# A nanobody on a WD40 strand surface

The surface we are looking at is a stretch of largely hydrophobic β-strands, bordered by loops carrying polar and charged side chains. It belongs to the anaphase-promoting complex subunit 4-like WD40 domain-containing protein of Plectus sambesii.

Target sequence: MSVVAGLATERHAPWEVSHALWNPRMDLLALASVDGQVALERALVSVWKKTWQVALADQESASGRGANKSVEALAWSPDGRVLAVGTADGFVFLLDTETGEVRHSFRTNN

Starting nanobody: DVQLVESGGGLVQPGGSLRLSCAASESIEYNNIMAWYRQGPGEQRELVAVILSNNIEGYADSVKGRFTISRDNAKNMVYLLMSNLRPEDTAVYYCNRLEYSPWGQGTQVTVSS

Predicted structure:
Amino acid sequence: MSVVAGLATERHAPWEVSHALWNPRMDLLALASVDGQVALERALVSVWKKTWQVALADQESASGRGANKSVEALAWSPDGRVLAVGTADGFVFLLDTETGEVRHSFRTNN
Amino acid sequence: DVQLVESGGGLVQPGGSLRLSCAASESIEYNNIMAWYRQGPGEQRELVAVILSNNIEGYADSVKGRFTISRDNAKNMVYLLMSNLRPEDTAVYYCNRLEYSPWGQGTQVTVSS
């Protein structure tokens, strides 16, 4: 079986999805997990194609404690070019929609 | 487009406090990211705080522990409470939706002895 855009490809999430949020401008679905995975998937005619996936644990470290990158919030910028992700261990990440790269990371006061 | 109007700036001494306000022309409640930026003399505009629709807040390292962002969705207001101000906090402060909205005039904060 060839892997070609538009062919039926089994979409699976090998992690527990806790949040999903459609992009306001494009046929893109953000998926987030309790263990800090964030993926962006494009809806095609008959299949889903993963655009990117990142592990938030690789971005920041909670040295001296178990990192809890469980995603608690997703939000899209109005133009759909930034995805904001809040995590249980007190980070907010701003991810670039096209690449999944962290444009900014912040700590909460909590 | 959502119009955003900043206010509450002024001249303060180091160690002082100010609360900035941002009035939005439309509802900011759902799936909206509100942010405060600042631009010092001769500097690029920088992002200093964000607040998500579920009230999770984020801060740049330079202001964490001193600034608090908040929102009042019923009034379509976003606030920035600034404490323990320092001369390097001197800037024009702007609110925005991650650059999606037109920039307002901003509000000047000047911290000097």

Every structure here was computed, and every gain, loss or tie was an estimate rather than a measurement. Numbering runs sequentially along each chain, without an antibody scheme.

At the start, the nanobody's CDR1 lay on target Ala75, Trp76 and Ala84. CDR2 and the nearby framework covered target Phe106 to Asn109, while CDR3 reached target Pro78 and Val82. Each trial mutated the nanobody and was compared with the best design so far, the parent.

## Trial 1

We begin with p.Gly58Phe/p.Tyr59Asn/p.Arg97Trp/p.Tyr100Trp, which was predicted to destabilize the complex severely. In the parent, Gly58 grazed target Val92 and Phe106, Tyr59 made a backbone hydrogen bond with target Arg107, and Arg97 and Tyr100 rested on target Pro78. The variant had no reliable placement. A ring replacing glycine may have crowded the strands, but the other mutations could also have mattered.

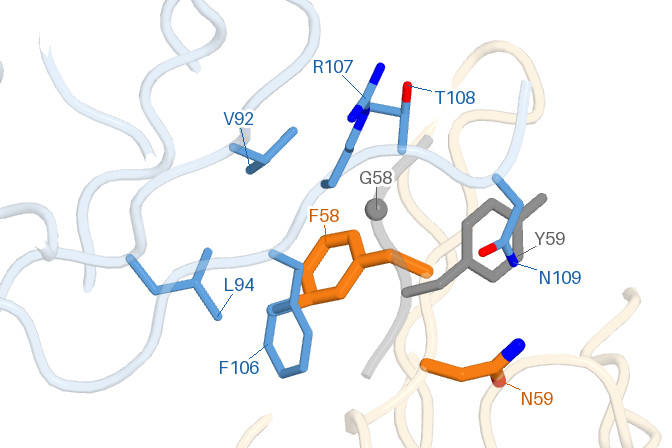
Here p.Gly58Phe/p.Tyr59Asn appears near target Val92, Phe106 and Arg107, with old side chains gray, new ones orange and target residues blue. These views use one predicted model apiece and draw its polar contacts as dashes; a bond that most other predictions lack is treated as absent in the text.

## Trial 2

With p.Glu57Asp/p.Gly58Trp, predicted binding was greatly reduced. Both original residues had only brushed target Val92 and Arg107, and the model could not settle the variant anywhere. Aspartate kept the charge, so tryptophan's bulk seemed the likelier problem.

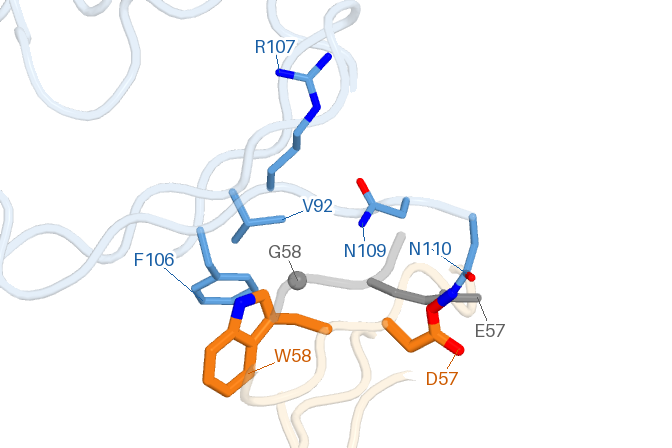
The p.Glu57Asp/p.Gly58Trp mutations are shown beside target Val92, Phe106 and Arg107.

## Trial 3

Next came p.Gly58Asn/p.Leu98Arg, and the modelled interface deteriorated sharply. Leu98 had packed against target Ser77 and Val82; now no convincing arrangement emerged. Burying a charge beside valine would be costly, although Gly58 had changed too.

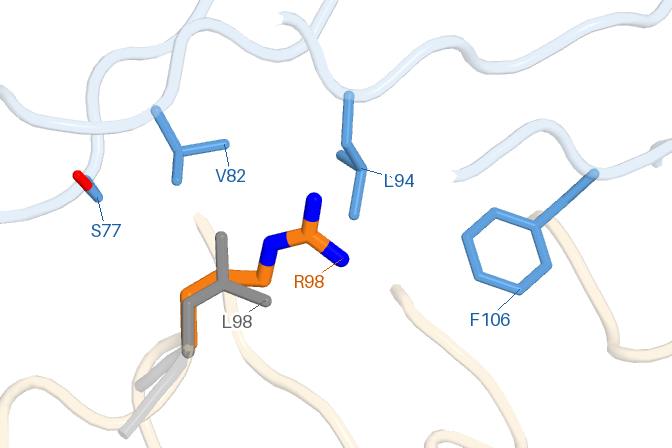
The p.Leu98Arg mutation is overlaid on the parent's pose near target Ser77, Val82 and Leu94.

## Trial 4

The pair p.Ile33Val/p.Tyr59Phe was predicted to stabilize the complex, and this became the parent. The shorter Val33 kept target Ala75 but stopped packing on Trp76 and Ala84. Phe59 preserved the backbone bond to target Arg107 and the contact with Asn109, and added Thr108.

Notice that unmutated residues responded too. Val50 gained target Val92, while Asn54 and Ile56 engaged target Glu72, although Leu52 and Lys64 lost packing. The nanobody may have settled differently, and neither mutation could claim the credit alone.

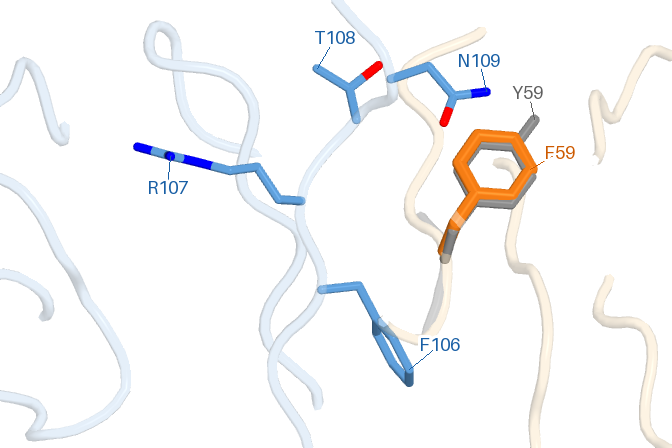
The p.Tyr59Phe mutation is shown with target Arg107, Thr108 and Asn109.

## Trial 5

For p.Glu57Pro/p.Phe59Tyr/p.Glu99Asn/p.Tyr100Asp, predicted binding was essentially unchanged, so the parent stayed. Pro57 packed on target Thr108, Tyr59 kept the backbone bond, and Asn99 hydrogen-bonded to target Asp79. However, position 100 lost its hydrogen bond to target Arg25, and Ile56 slipped off target Glu72 and Gly86. Gains and losses may have cancelled.

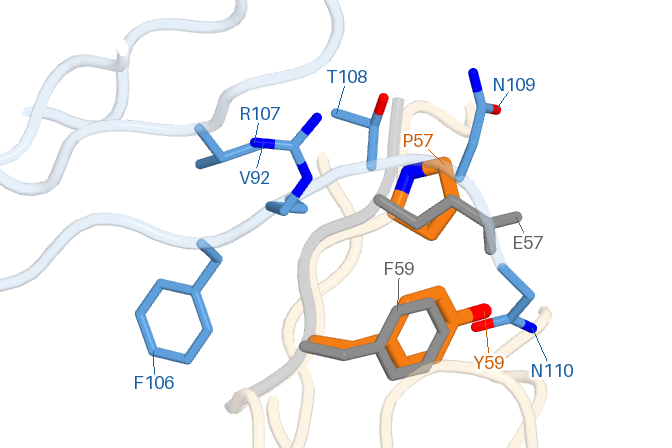
The p.Glu57Pro/p.Phe59Tyr mutations appear alongside target Arg107, Thr108 and Asn110.

## Trial 6

The combination p.Val50Phe/p.Leu52Phe/p.Gly58Ser/p.Tyr100His was predicted to be very harmful. Val50 had sat on target Val92 and Phe106, with Leu52 skimming target Ala73, Ala75 and Ala84. No dependable pose remained. The added rings may have overfilled this shallow patch, though the changes at 58 and 100 confounded that reading.

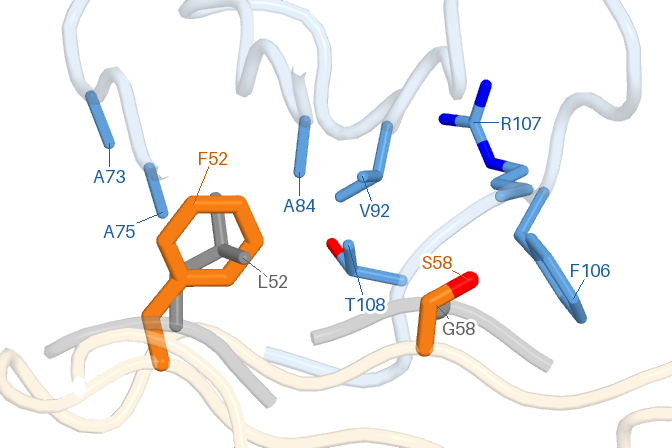
The p.Leu52Phe/p.Gly58Ser mutations are drawn among target Ala75, Ala84, Val92 and Phe106.

## Trial 7

The variant carrying p.Gly58Ala/p.Phe59Tyr was predicted to bind more weakly. Yet alanine's methyl group packed on target Val92 and Phe106, which glycine had only grazed. Tyr59 retained its backbone bond but lost target Thr108. More contact did not ensure a better fit: perhaps even a methyl group pushed the strands apart.

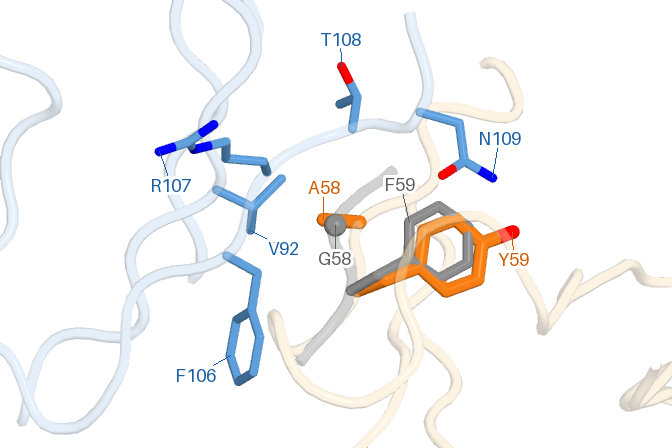
The p.Gly58Ala/p.Phe59Tyr mutations are shown against target Val92, Phe106 and Asn109.

## Trial 8

After p.Gly58Met/p.Phe59Leu, the modelled interface deteriorated badly. The variant could not be placed with confidence. It put a long side chain where the backbone had run close to target Phe106, and removed the ring lying on target Thr108 and Asn109. Either could have disturbed the strand pairing.

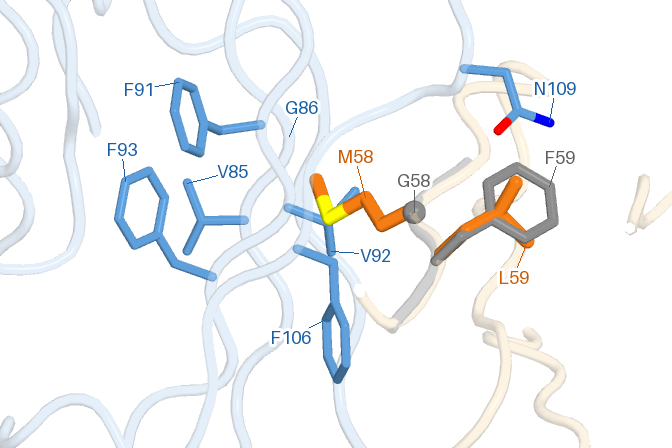
The p.Gly58Met/p.Phe59Leu mutations are superimposed on the parent's pose near target Val92, Phe106 and Asn109.

## Trial 9

The set p.Leu52Arg/p.Asn54Gly/p.Phe59Ile/p.Leu98Ile was predicted to destabilize the complex greatly. It brought charge toward the target's alanine patch and removed the Asn54 side chain near target Glu72. It also put β-branched residues at 59 and at 98, where leucine had fitted target Ser77, Val82 and Leu94. With no trustworthy pose, these effects were inseparable.

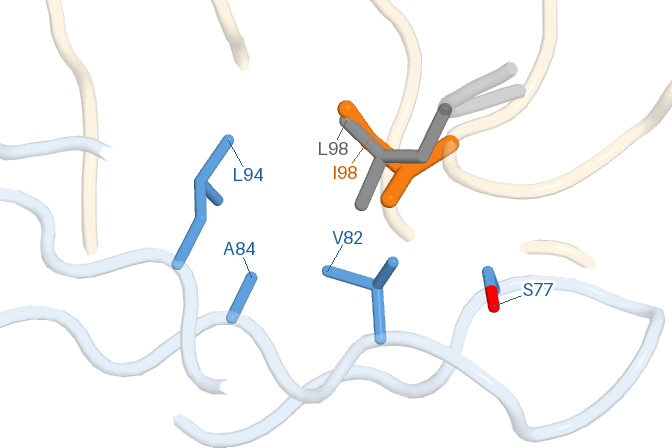
The p.Leu98Ile mutation is laid over the parent's pose beside target Val82, Ala84 and Leu94.

## Trial 10

Now consider p.Leu98Thr/p.Tyr100Ser, for which predicted binding was strongly reduced. Leu98 had covered target Val82 and Leu94, and Tyr100 had reached target Arg25, Pro78 and Asp79; the variant found no clear position. Since a variant lacking Tyr100 had held its ground in trial 5, losing leucine's hydrophobic packing was the likelier cause.

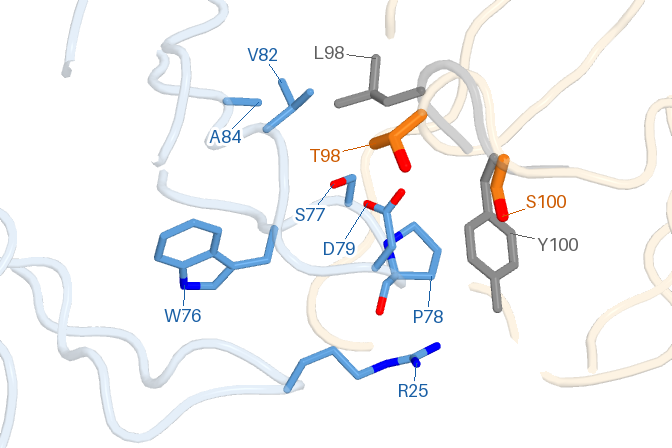
The p.Leu98Thr/p.Tyr100Ser mutations are mapped onto the parent's pose near target Arg25, Pro78 and Val82.

## Trial 11

The pair p.Asn54Arg/p.Phe59Tyr was predicted to be harmless, with no gain to displace the parent. Arg54 gave up the hydrogen bond to the backbone of target Glu72, while Tyr59 reproduced phenylalanine's contacts and Leu52 regained target Ala84. That bond therefore looked dispensable, and either ring seemed acceptable at 59.

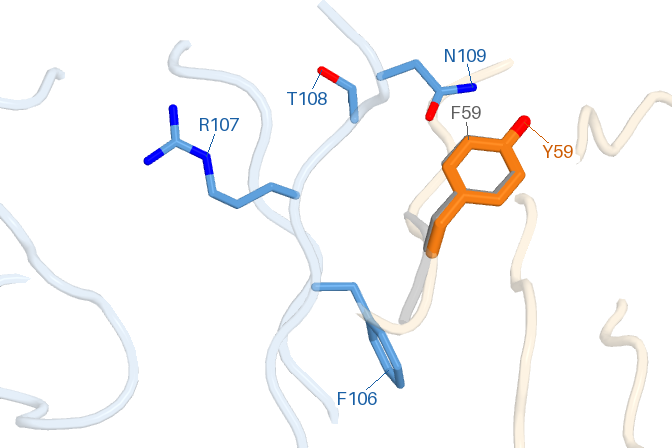
The p.Phe59Tyr mutation is shown beside target Arg107, Thr108 and Asn109.

## Trial 12

On its own, p.Glu99Asn was predicted to be helpful, and it was carried forward. Glutamate had made no persistent contact, and asparagine merely brushed target Asp79. Elsewhere, Leu52 packed on target Ala84 and Lys64 on target Arg107. The benefit clearly belonged to this mutation, plausibly because it removed a negative charge near the target's aspartate.

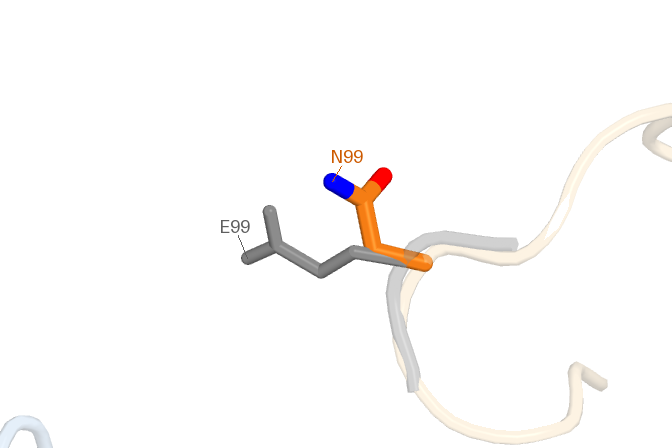
The p.Glu99Asn mutation is shown with no target residue close enough to draw.

## Trial 13

With p.Glu29Ser/p.Glu57Asn/p.Tyr100Asp/p.Ser101Thr, the modelled interface improved, giving a new parent. Asn57 hydrogen-bonded to target Thr108, which glutamate had only skimmed, and Leu52 added target Ala75. Asp100 kept target Pro78 but lost Arg25 and Asp79. Positions 29 and 101 had no lasting contact before or after. The new hydrogen bond was an attractive explanation, but it was never tested alone.

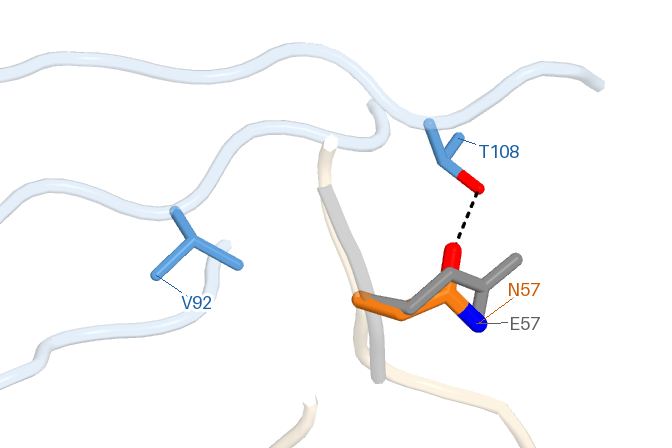
The p.Glu57Asn mutation appears with target Val92 and Thr108.

## Trial 14

The single mutation p.Asp100Gly left predicted binding about unchanged, and the parent was retained. Glycine lost the packing on target Pro78, suggesting that this contact contributed little.

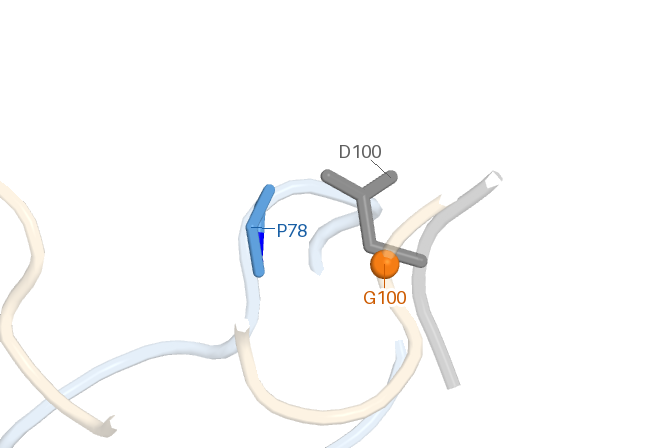
The p.Asp100Gly mutation is shown near target Pro78.

## Trial 15

The variant with p.Asn32Asp/p.Phe59Leu/p.Arg97Ile/p.Asp100Asn was predicted to bind far more weakly, and its placement was uncertain. It added charge near target Ala75 and Trp76, removed the ring at 59, and shortened the side chain that had lain on target Pro78 from position 97. Given trial 14, position 100 seemed the least likely cause.

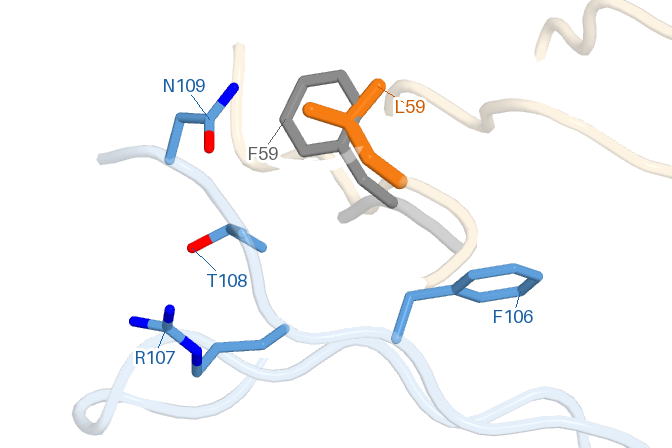
The p.Phe59Leu mutation is drawn with target Arg107, Thr108 and Asn109.

## Trial 16

With p.Phe59Val/p.Arg97Lys, predicted binding was reduced. Lys97 still packed on target Pro78. Val59, however, lost the backbone bond to target Arg107 and only grazed that strand, and Asn57 lost its bond to target Thr108. This suggested that the ring helped hold the strand pairing in place.

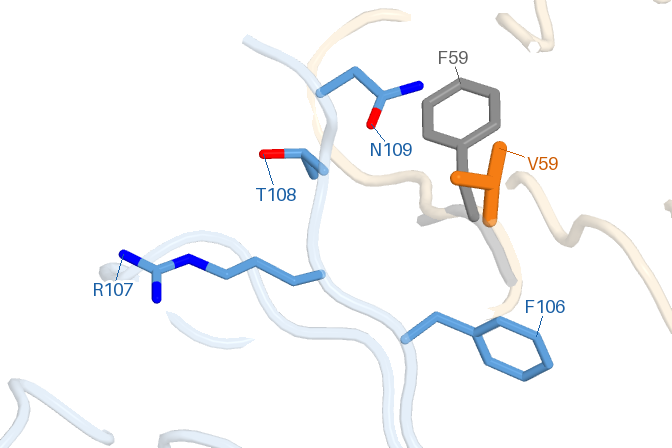
The p.Phe59Val mutation is shown alongside target Phe106, Arg107 and Asn109.

## Trial 17

The combination p.Asn57Lys/p.Gly58Leu/p.Arg97Lys/p.Leu98Phe was predicted to be severely harmful. It replaced the hydrogen-bond partner of target Thr108, filled the space at 58, and enlarged the side chain facing target Val82 and Leu94. Crowding was plausible, but without a credible pose it could not be located.

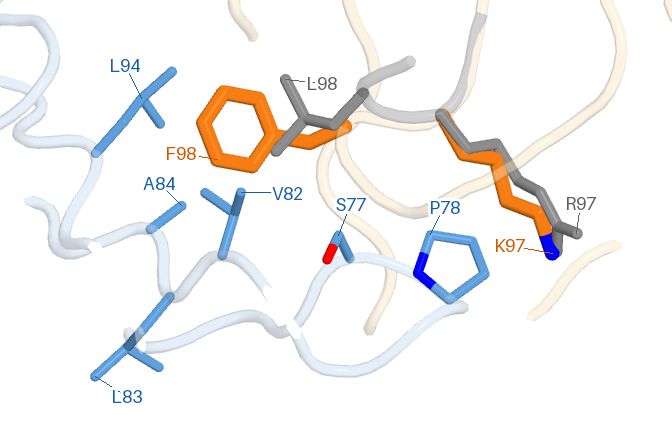
The p.Arg97Lys/p.Leu98Phe mutations are overlaid on the parent's pose near target Pro78, Val82 and Leu94.

## What the target asked for

The best design came from trial 13 and carried p.Glu29Ser/p.Ile33Val/p.Glu57Asn/p.Tyr59Phe/p.Glu99Asn/p.Tyr100Asp/p.Ser101Thr. It was predicted to bind far more tightly than the start, with moderate confidence in the interface.

Final nanobody: DVQLVESGGGLVQPGGSLRLSCAASESISYNNVMAWYRQGPGEQRELVAVILSNNINGFADSVKGRFTISRDNAKNMVYLLMSNLRPEDTAVYYCNRLNDTPWGQGTQVTVSS

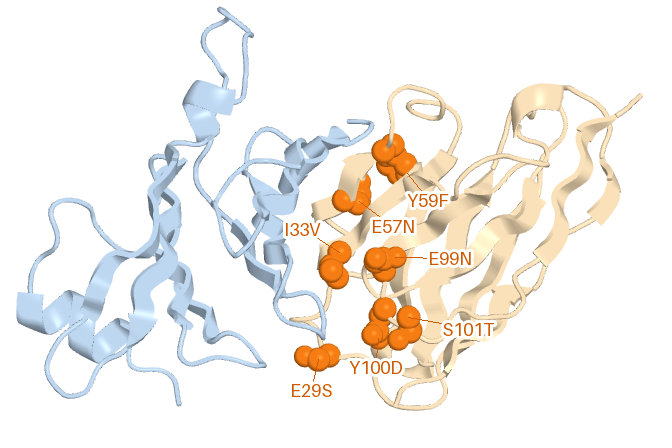
The final complex shows the target in pale blue, the nanobody in pale orange, and side chains differing from the start as orange spheres.

So what should you take away? The predictions favored pairing with the target's edge strand. An aromatic residue at nanobody position 59 supported the backbone bond to target Arg107, with Asn57 bonding to target Thr108. The framework contributed a salt bridge from Asp61 to target Arg107, and backbone bonds from Gly65 and Phe67 to target Asn109.

Across the hydrophobic face, the predictions favored moderate aliphatic side chains: Val33, Val50 and Leu52 over target Ala75, Ala84 and Val92, Leu47 on target Phe106, and Leu98 against target Val82 and Leu94. At the rim, they preferred neutral asparagine to glutamate at 99, kept Arg97 on target Pro78, and tolerated variety at 100.

Finally, they argued against any side chain at 58, a non-aromatic residue at 59, and replacing Leu98. Those changes always came with other mutations, so each warning rested on a recurring pattern rather than an isolated test.